# Replacements in an antibody Fv modelled against a CRM domain-containing protein

The target is the CRM domain-containing protein from Cycloclasticus sp. symbiont of Bathymodiolus heckerae.

Target sequence: MPLLQKQLKNLRKLAHHQKVIVIVGQHGLTDSVMFEIDNALEIHELLKVRISAGDKTDRNQVIDNIAQQTQSEIVQRIGHIAVFYRQGENNKFST

Starting Fv, with heavy (H:) and light (L:) chains each numbered sequentially: VH: QVQLVQSGAEVKKPGSSVKVSCKASGGTFSKDAFIWVRQAPGQGLEWMGRINVLYDSTNYAQKFQGRVTITADKSTTTAYMELSSLRSEDTAVYYCARLTNPYGYYRLEDWGQGTLVTVSS VL: DIQMTQSPSTLSASVGDRVTITCRASQSIYRRLAWYQQKPGKAPKLLIYKASRLQSGVPSRFSGSGSGTEFTLTISSLQPDDFATYYCQQLYSLISTFGQGTKLEIK

The two are predicted to dock like this:
């Protein structure tokens, strides 16, 4: 289900206090990094990722690819930080 | 729907190699991952390795590291598994399977028919 | 590699019985577990993924539960078609593993 604007605003507020859990390094997306992101989404549902490489266009492509491949929603993208959400079995964020 | 059709049965001598093919039809090959599993007569399933076609990356079970090579050919939509230095205990049915959405929904819903490889003197 | 241990190795049961098969992982795999049914001479058939999600076309008498290190497959009312071997598989690691299998036999 696509997120409603109210749900998105609430997730952005909650994301402010989240720590970066996964870093996408200078080499961009790899199978192992994608696998790590997917596992982290399953565990945490709301996930903050740092994207170290590239200009803004490269970073946006990386962010879009993560969301597409993990079937997650992009909550926020600011600078080198992106926040993703995927509802898990525990439904930790009751959106 | 994706169908996985494997190459036919083979009889091999110890010390030789075998290469089993897995032709995928339907679906999108270039974004899939494929795994190889074997089953010796009367035994359980044994995971051998995988290839992620999009990232061209492989991972092998430690038991097979150094003897197994998994490849994919996008132009023929075919995955391959090669096992070298064959021994009699490598006699098994070898299966390929497609990993649907290698991220998100982990599951092996499409399986090949299996390929019997017999290793005998 | 993550070790997956199934129990029991063999289970004898009658049509209509409720049966439970368990699978234990050597470390937490969260919900990254699948269950398969296999009949002689056939490729495995997916039953359950993400520990508890029923694959399309699988009868609702099959259910899965658990997270972390302990998982169960339950068949609520055993049917003749259910006599087979069952495997769990962890998909938490890039190097995946199967349990050793549970053979479900007619009593």
């Amino acid at each position: 289900m696509p997120l409603l604007q109210k749900q998105l605003k609430n997730l952005r507020k909650l994301a402010h206090h989240q720590k970066v859990i996964v870093i996408v390094g200078q080499h961009g997306l790899t199978d192992s990094v994608m696998f790590e992101i997917d596992n982290a989404l399953e565990i945490h549902e709301l996930l903050k990722v740092r994207i170290s490489a590239g200009d803004k266009t490269d970073r946006n492509q990386v962010i879009d690819n993560i969301a597409q491949q993990t079937q997650s929603e992009i909550v926020q993208r600011i600078g080198h930080i992106a926040v993703f959400y995927r509802q898990g079995e525990n439904n930790k964020f009751s959106t | 729907q994706v169908q996985l059709v494997q190459s036919g049965a083979e009889v091999k001598k110890p010390g030789s190699s075998v290469k089993v093919s897995c032709k995928a039809s339907g679906g999108t090959f270039s974004k899939d991952a494929f795994i190889w599993v074997r089953q010796a007569p009367g035994q359980g399933l044994e995971w051998m390795g995988r290839i992620n076609v999009l990232y061209d990356s492989t991972n092998y079970a430690q038991k097979f590291q150094g003897r197994v090579t998994i490849t994919a050919d996008k132009s023929t939509t075919t995955a391959y598994m090669e096992l070298s230095s064959l021994r009699s205990e490598d006699t098994a049915v070898y299966y390929c399977a497609r990993l649907t959405n290698p991220y998100g929904y982990y599951r092996l819903e499409d399986w090949g028919q299996g390929t019997l490889v017999t290793v005998s003197s | 590699d993550i070790q997956m241990t199934q129990s029991p190795s063999t289970l004898s049961a009658s049509v209509g019985d409720r049966v439970t098969i368990t699978c234990r992982a050597s470390q937490s795999i969260y919900r990254r577990l699948a269950w398969y049914q296999q009949k002689p001479g056939k490729a495995p058939k997916l039953l359950i993924y993400k520990a508890s999600r029923l694959q399309s076309g699988v009868p609702s008498r099959f259910s899965g539960s658990g997270s972390g290190t302990e998982f169960t497959l339950t068949i609520s009312s055993l049917q003749p078609d259910d006599f087979a071997t069952y495997y769990c598989q962890q998909l938490y690691s890039l190097i995946s593993t199967f349990g050793q299998g549970t053979k479900l036999e007619i009593k």

Every structure and outcome described here is a computed prediction, and none rests on a measurement.

## Variant 1: H:Y103I, L:R53W, L:L94T

Replacing Y with I at position H:103, R with W at L:53 and L with T at L:94 is predicted to weaken binding relative to the start. H:Y103 hydrogen-bonds to target D31 and lies against M34, F35, D38, Q69 and T70, whereas the smaller isoleucine reaches only M34 and D38. L:W53 trades a salt bridge with target E89 for a hydrogen bond, and L:T94 still meets target F35.

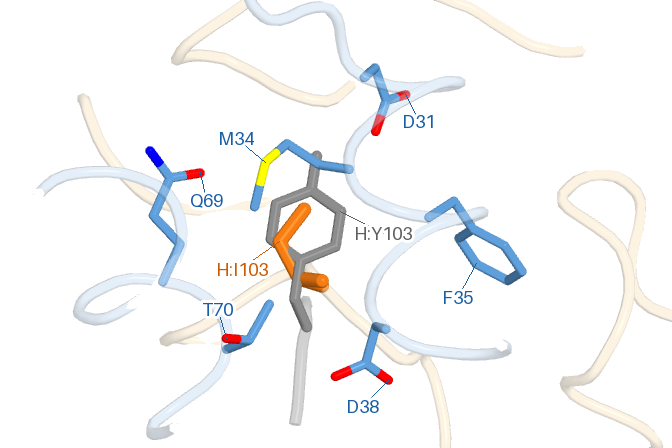
Y (gray) to I (orange) at H:103, with target D31, M34, F35, D38, Q69 and T70 (blue). In every panel, a dashed line is a polar contact in that particular model; a bond that most other predictions lack is treated as absent in the text.

## Variant 2: H:R50K, H:Y55H, L:Y92S

R to K at position H:50, Y to H at H:55 and Y to S at L:92 are together predicted to be strongly deleterious. H:K50 preserves the salt bridge to target D31. H:H55 gains a hydrogen bond to the target L29 backbone but loses M34 and Q69, and L:S92 loses target N39. Shrinking both tyrosines probably costs too much packing.

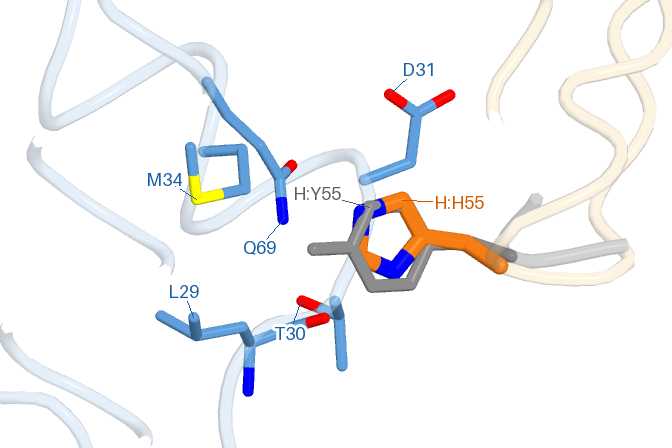
Y to H at H:55, with target L29, T30, D31, M34 and Q69.

## Variant 3: H:A33I, L:L91Q, L:L94M

A to I at position H:33, L to Q at L:91 and L to M at L:94 are predicted to strengthen binding and are carried forward. L:L94 touches only target F35, while the longer, flexible methionine also reaches D31 and S32. The other two positions make little or no contact, so methionine is a plausible contributor, although its effect is not isolated.

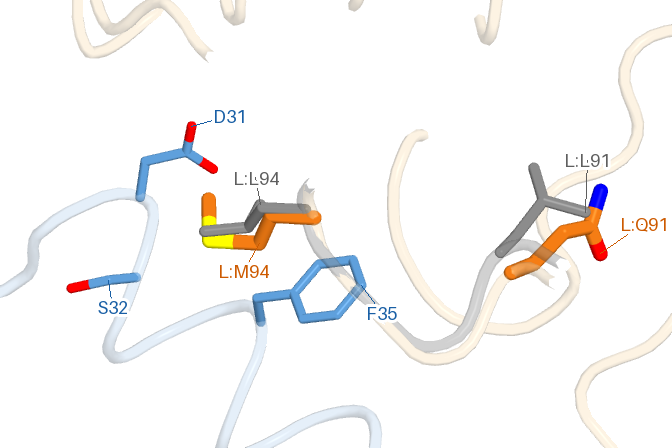
L to M at L:94 and L to Q at L:91, with target D31, S32 and F35.

## Variant 4: H:S57T, H:Y105P

S to T at position H:57 with Y to P at H:105 is predicted to be neutral, leaving variant 3 the best design so far. Threonine retains a hydroxyl and the hydrogen bond to target D31. Proline, replacing a tyrosine without stable contacts, merely grazes target Q71.

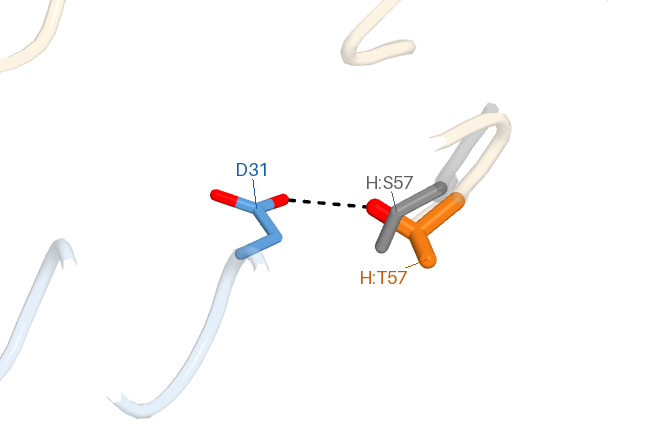
S to T at H:57, with target D31.

## Variant 5: H:Y106K, L:R31V

With Y to K at position H:106 and R to V at L:31, the Fv is more likely to bind, by the model, and becomes the best design so far. H:106 exchanges packing against target F35 for a salt bridge to D38. L:V31 keeps contact with target E89 and adds E42. Either charge pairing or added packing could account for the gain.

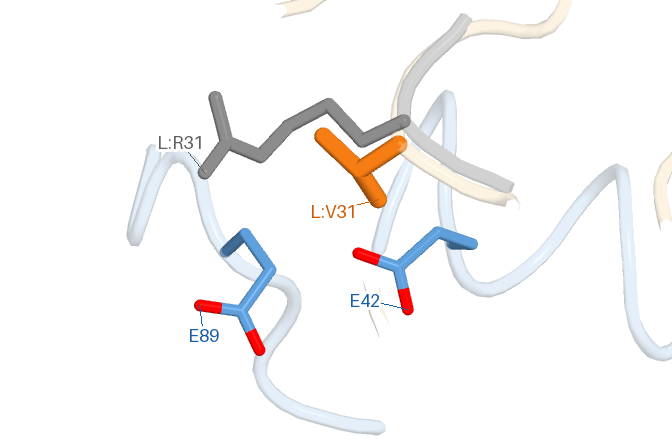
R to V at L:31, with target E42 and E89.

## Variant 6: H:Y105P, L:V31K, L:S96L

Y to P at position H:105, V to K at L:31 and S to L at L:96 are predicted to be deleterious. L:K31 stays against target E89 but loses E42. Neither other position contacts the target consistently before or after, so contacts explain the result only partly.

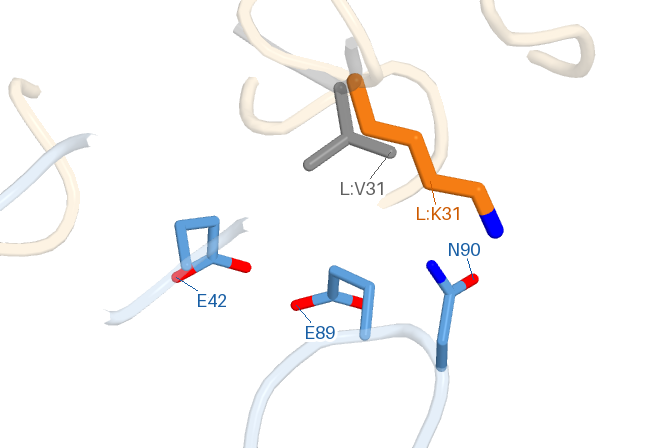
V to K at L:31, with target E42, E89 and N90.

## Variant 7: L:R32Y, L:S52V

R to Y at position L:32 and S to V at L:52 are predicted to weaken binding greatly. Tyrosine keeps a hydrogen bond to the target D38 backbone, but forfeits arginine's salt bridge to D38 and hydrogen bond to N39. Since L:52 remains marginal, losing positive charge beside this acidic helix is the likelier cause.

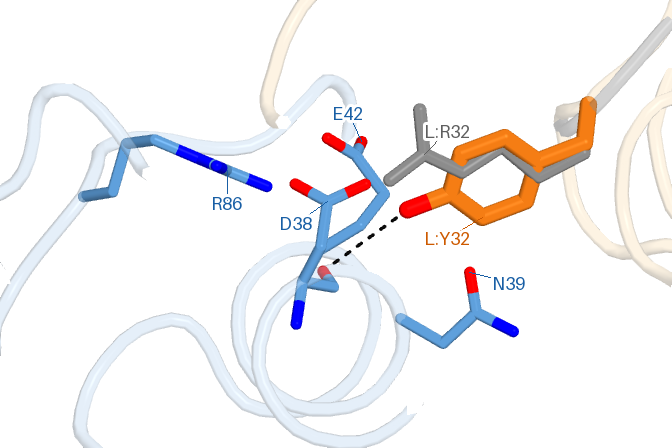
R to Y at L:32, with target D38, N39, E42 and R86.

## Variant 8: L:Y30E, L:S52N

Y to E at position L:30 and S to N at L:52 make binding less likely, by the model. Like tyrosine, L:E30 rests against target I43, but a carboxylate probably suits this hydrophobic residue and its acidic neighbour E42 poorly. L:52 still only brushes target E89.

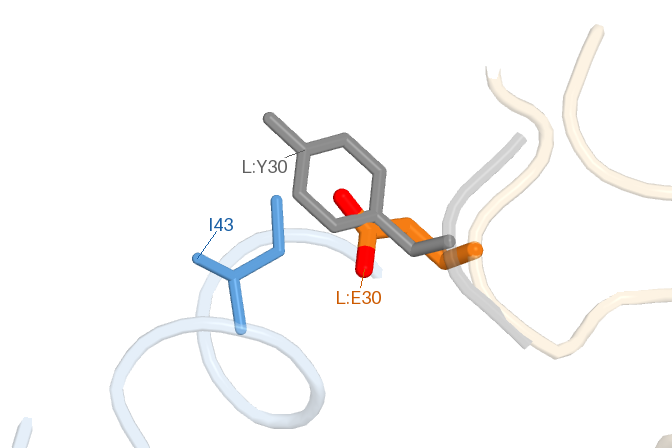
Y to E at L:30, with target I43.

## Variant 9: H:Y55L, H:S57H, L:Y30I

The combination of Y to L at position H:55, S to H at H:57 and Y to I at L:30 is predicted to be deleterious. H:L55 retains only target D31, giving up L29, T30, M34 and the Q69 hydrogen bond. That loss may outweigh the extra packing of H:H57 against target D31 and L:I30 against target E42.

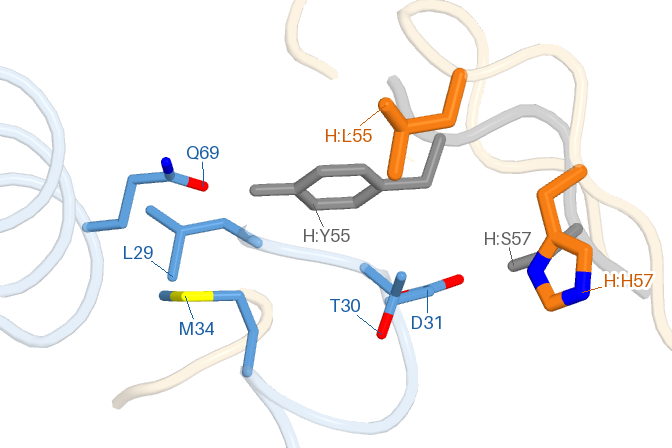
Y to L at H:55 and S to H at H:57, with target L29, T30, D31, M34 and Q69.

## Variant 10: H:R50S, L:Y30E, L:V31I

R to S at position H:50, Y to E at L:30 and V to I at L:31 are predicted to weaken binding. The short, uncharged serine loses the salt bridge to target D31, and glutamate again sits against target I43. Both may contribute, while L:I31 reproduces valine's contacts.

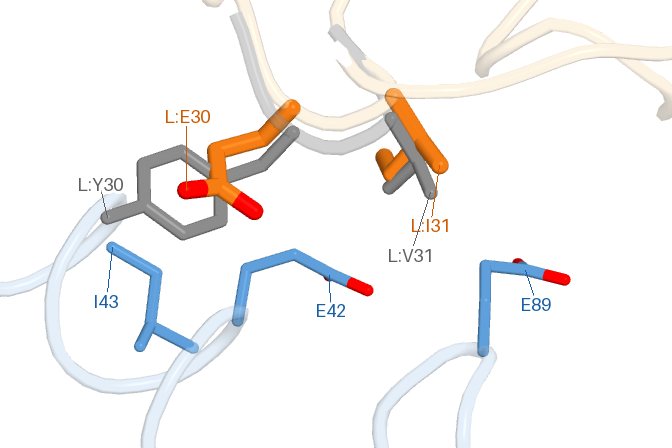
V to I at L:31 and Y to E at L:30, with target E42, I43 and E89.

## Variant 11: H:R50Y, H:Y103R

With R to Y at position H:50 and Y to R at H:103, the Fv is less likely to bind, by the model. At H:50, a hydrogen bond and packing replace the salt bridge to target D31. H:R103 only skims target Q69 and Q71, suggesting that arginine cannot stand in for a ring against M34 and F35.

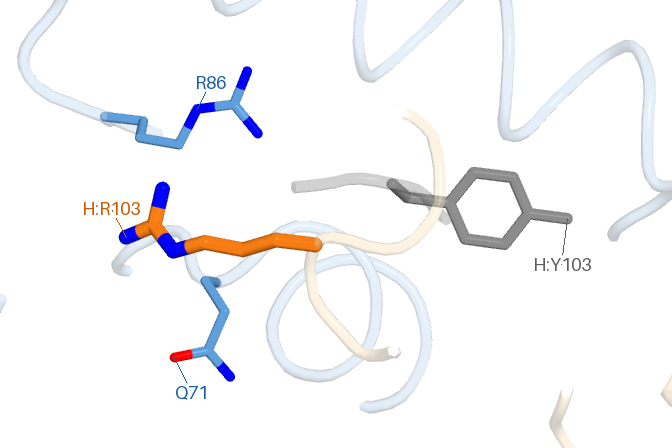
Y to R at H:103, with target Q71 and R86 and the old binder superposed on the new pose.

## Variant 12: H:L108S, L:Y92F, L:M94L

L to S at position H:108, Y to F at L:92 and M to L at L:94 are predicted to be deleterious. L:F92 keeps the contacts with target N39, but L:L94 loses target D31. Salt bridges from H:K106 to target D38 and L:K50 to target E89 also disappear. H:108 has no lasting target contact, so any effect there is probably indirect.

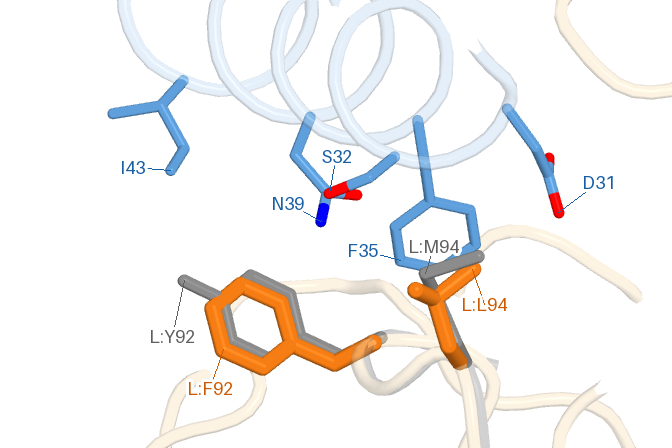
M to L at L:94 and Y to F at L:92, with target D31, S32, F35, N39 and I43.

## Variant 13: H:Y55T, H:Y103L

Y to T at position H:55 and Y to L at H:103 are predicted to weaken binding sharply. Both tyrosines hydrogen-bond to the target and pack against its M34, whereas their replacements make only glancing contact. Smaller side chains apparently cannot span this surface.

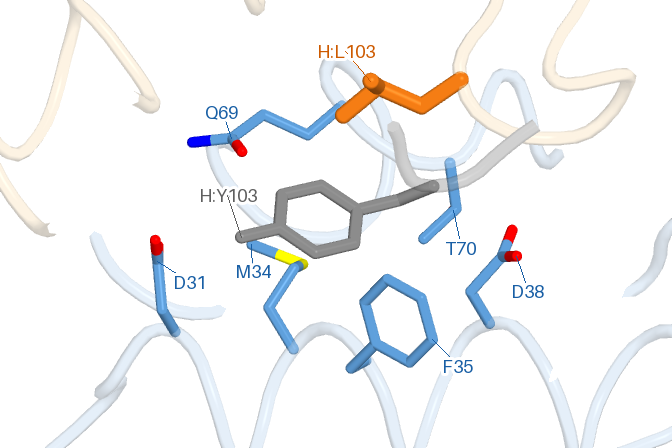
Y to L at H:103, with target D31, M34, F35, D38, Q69 and T70.

## Variant 14: H:L54N, L:Y92M

L to N at position H:54 and Y to M at L:92 are predicted to be neutral and are not retained. H:54 stays at the fringe of target Q69. L:M92 preserves both packing and the backbone hydrogen bond to target N39, suggesting that a ring is unnecessary here.

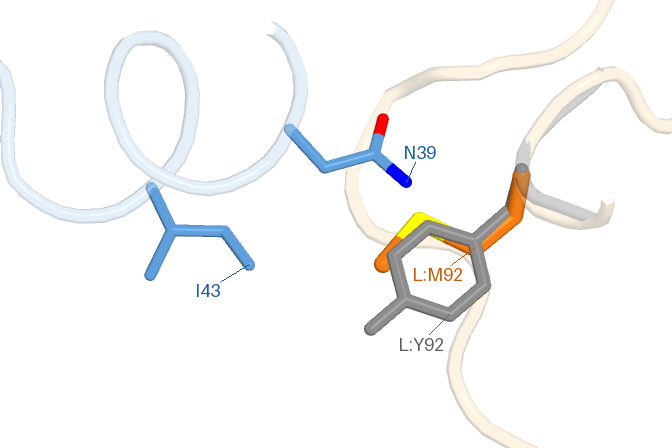
Y to M at L:92, with target N39 and I43.

## Variant 15: L:K50H, L:S52H, L:M94K

K to H at position L:50, S to H at L:52 and M to K at L:94 make binding far less likely, by the model. The complex cannot be placed reliably, so its contacts are unknown. Removing the L:K50 salt bridges to target E42 and E89, or putting charge beside target F35, could be responsible.

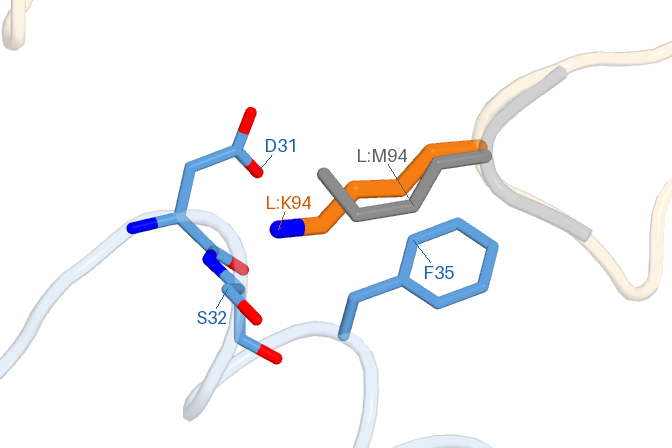
M to K at L:94, with target D31, S32 and F35 and the variant superposed on the earlier design's pose.

## Variant 16: H:L54M, H:Y105P, L:V31K

L to M at position H:54, Y to P at H:105 and V to K at L:31 are predicted to be beneficial relative to variant 5 and are kept. H:P105 now packs against target Q71, and L:K31 leaves target E42 and E89 to hydrogen-bond with N90. H:M54 hardly reaches target Q69, and H:K106 loses its salt bridge to target D38. The same proline and lysine occur in variant 6, so the opposite outcomes may reflect H:M54 here or L:L96 there. The contacts do not settle which.

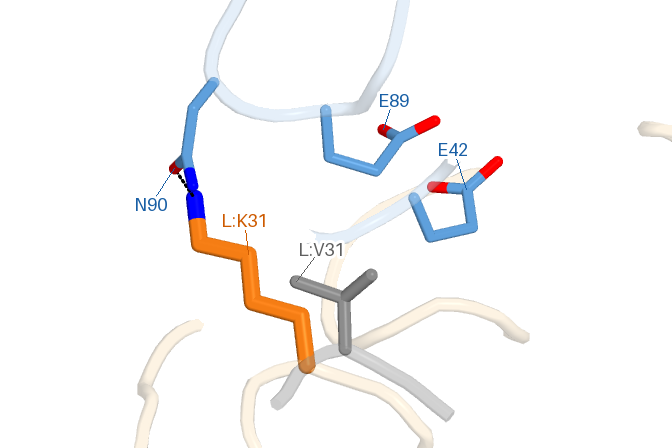
V to K at L:31, with target E42, E89 and N90.

## Final design and target preferences

Variant 16, which includes the replacements of variants 3 and 5, is the best design overall. Its interface is modelled confidently, and it is predicted to be far more likely to bind than the start.

Final sequence: VH: QVQLVQSGAEVKKPGSSVKVSCKASGGTFSKDIFIWVRQAPGQGLEWMGRINVMYDSTNYAQKFQGRVTITADKSTTTAYMELSSLRSEDTAVYYCARLTNPYGPKRLEDWGQGTLVTVSS VL: DIQMTQSPSTLSASVGDRVTITCRASQSIYKRLAWYQQKPGKAPKLLIYKASRLQSGVPSRFSGSGSGTEFTLTISSLQPDDFATYYCQQQYSMISTFGQGTKLEIK

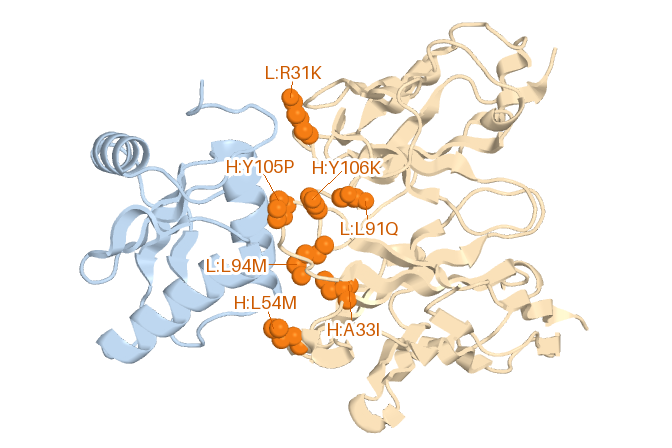
The final complex, with the target pale blue, the binder pale orange and side chains differing from the start as orange spheres.

The predictions favor positive side chains facing the target's acidic residues: H:R50 opposite D31, L:R32 opposite D38, L:K50 opposite E42 and L:R53 opposite E89. Polar H:N52 and H:S57 add hydrogen bonds to target D31. They also favor tyrosines at H:55 and H:103 around target M34, tyrosine at L:30 against target I43, methionine at L:94 across target D31, S32 and F35, and a large side chain at L:92 beside target N39.

Because every variant combines replacements, these preferences for single positions are inferences. With that caveat, the predictions argue against shrinking H:Y55 or H:Y103, removing the charge at H:50, L:32 or L:50, and introducing charge at L:30, L:94 or H:103, where the binder meets hydrophobic target residues.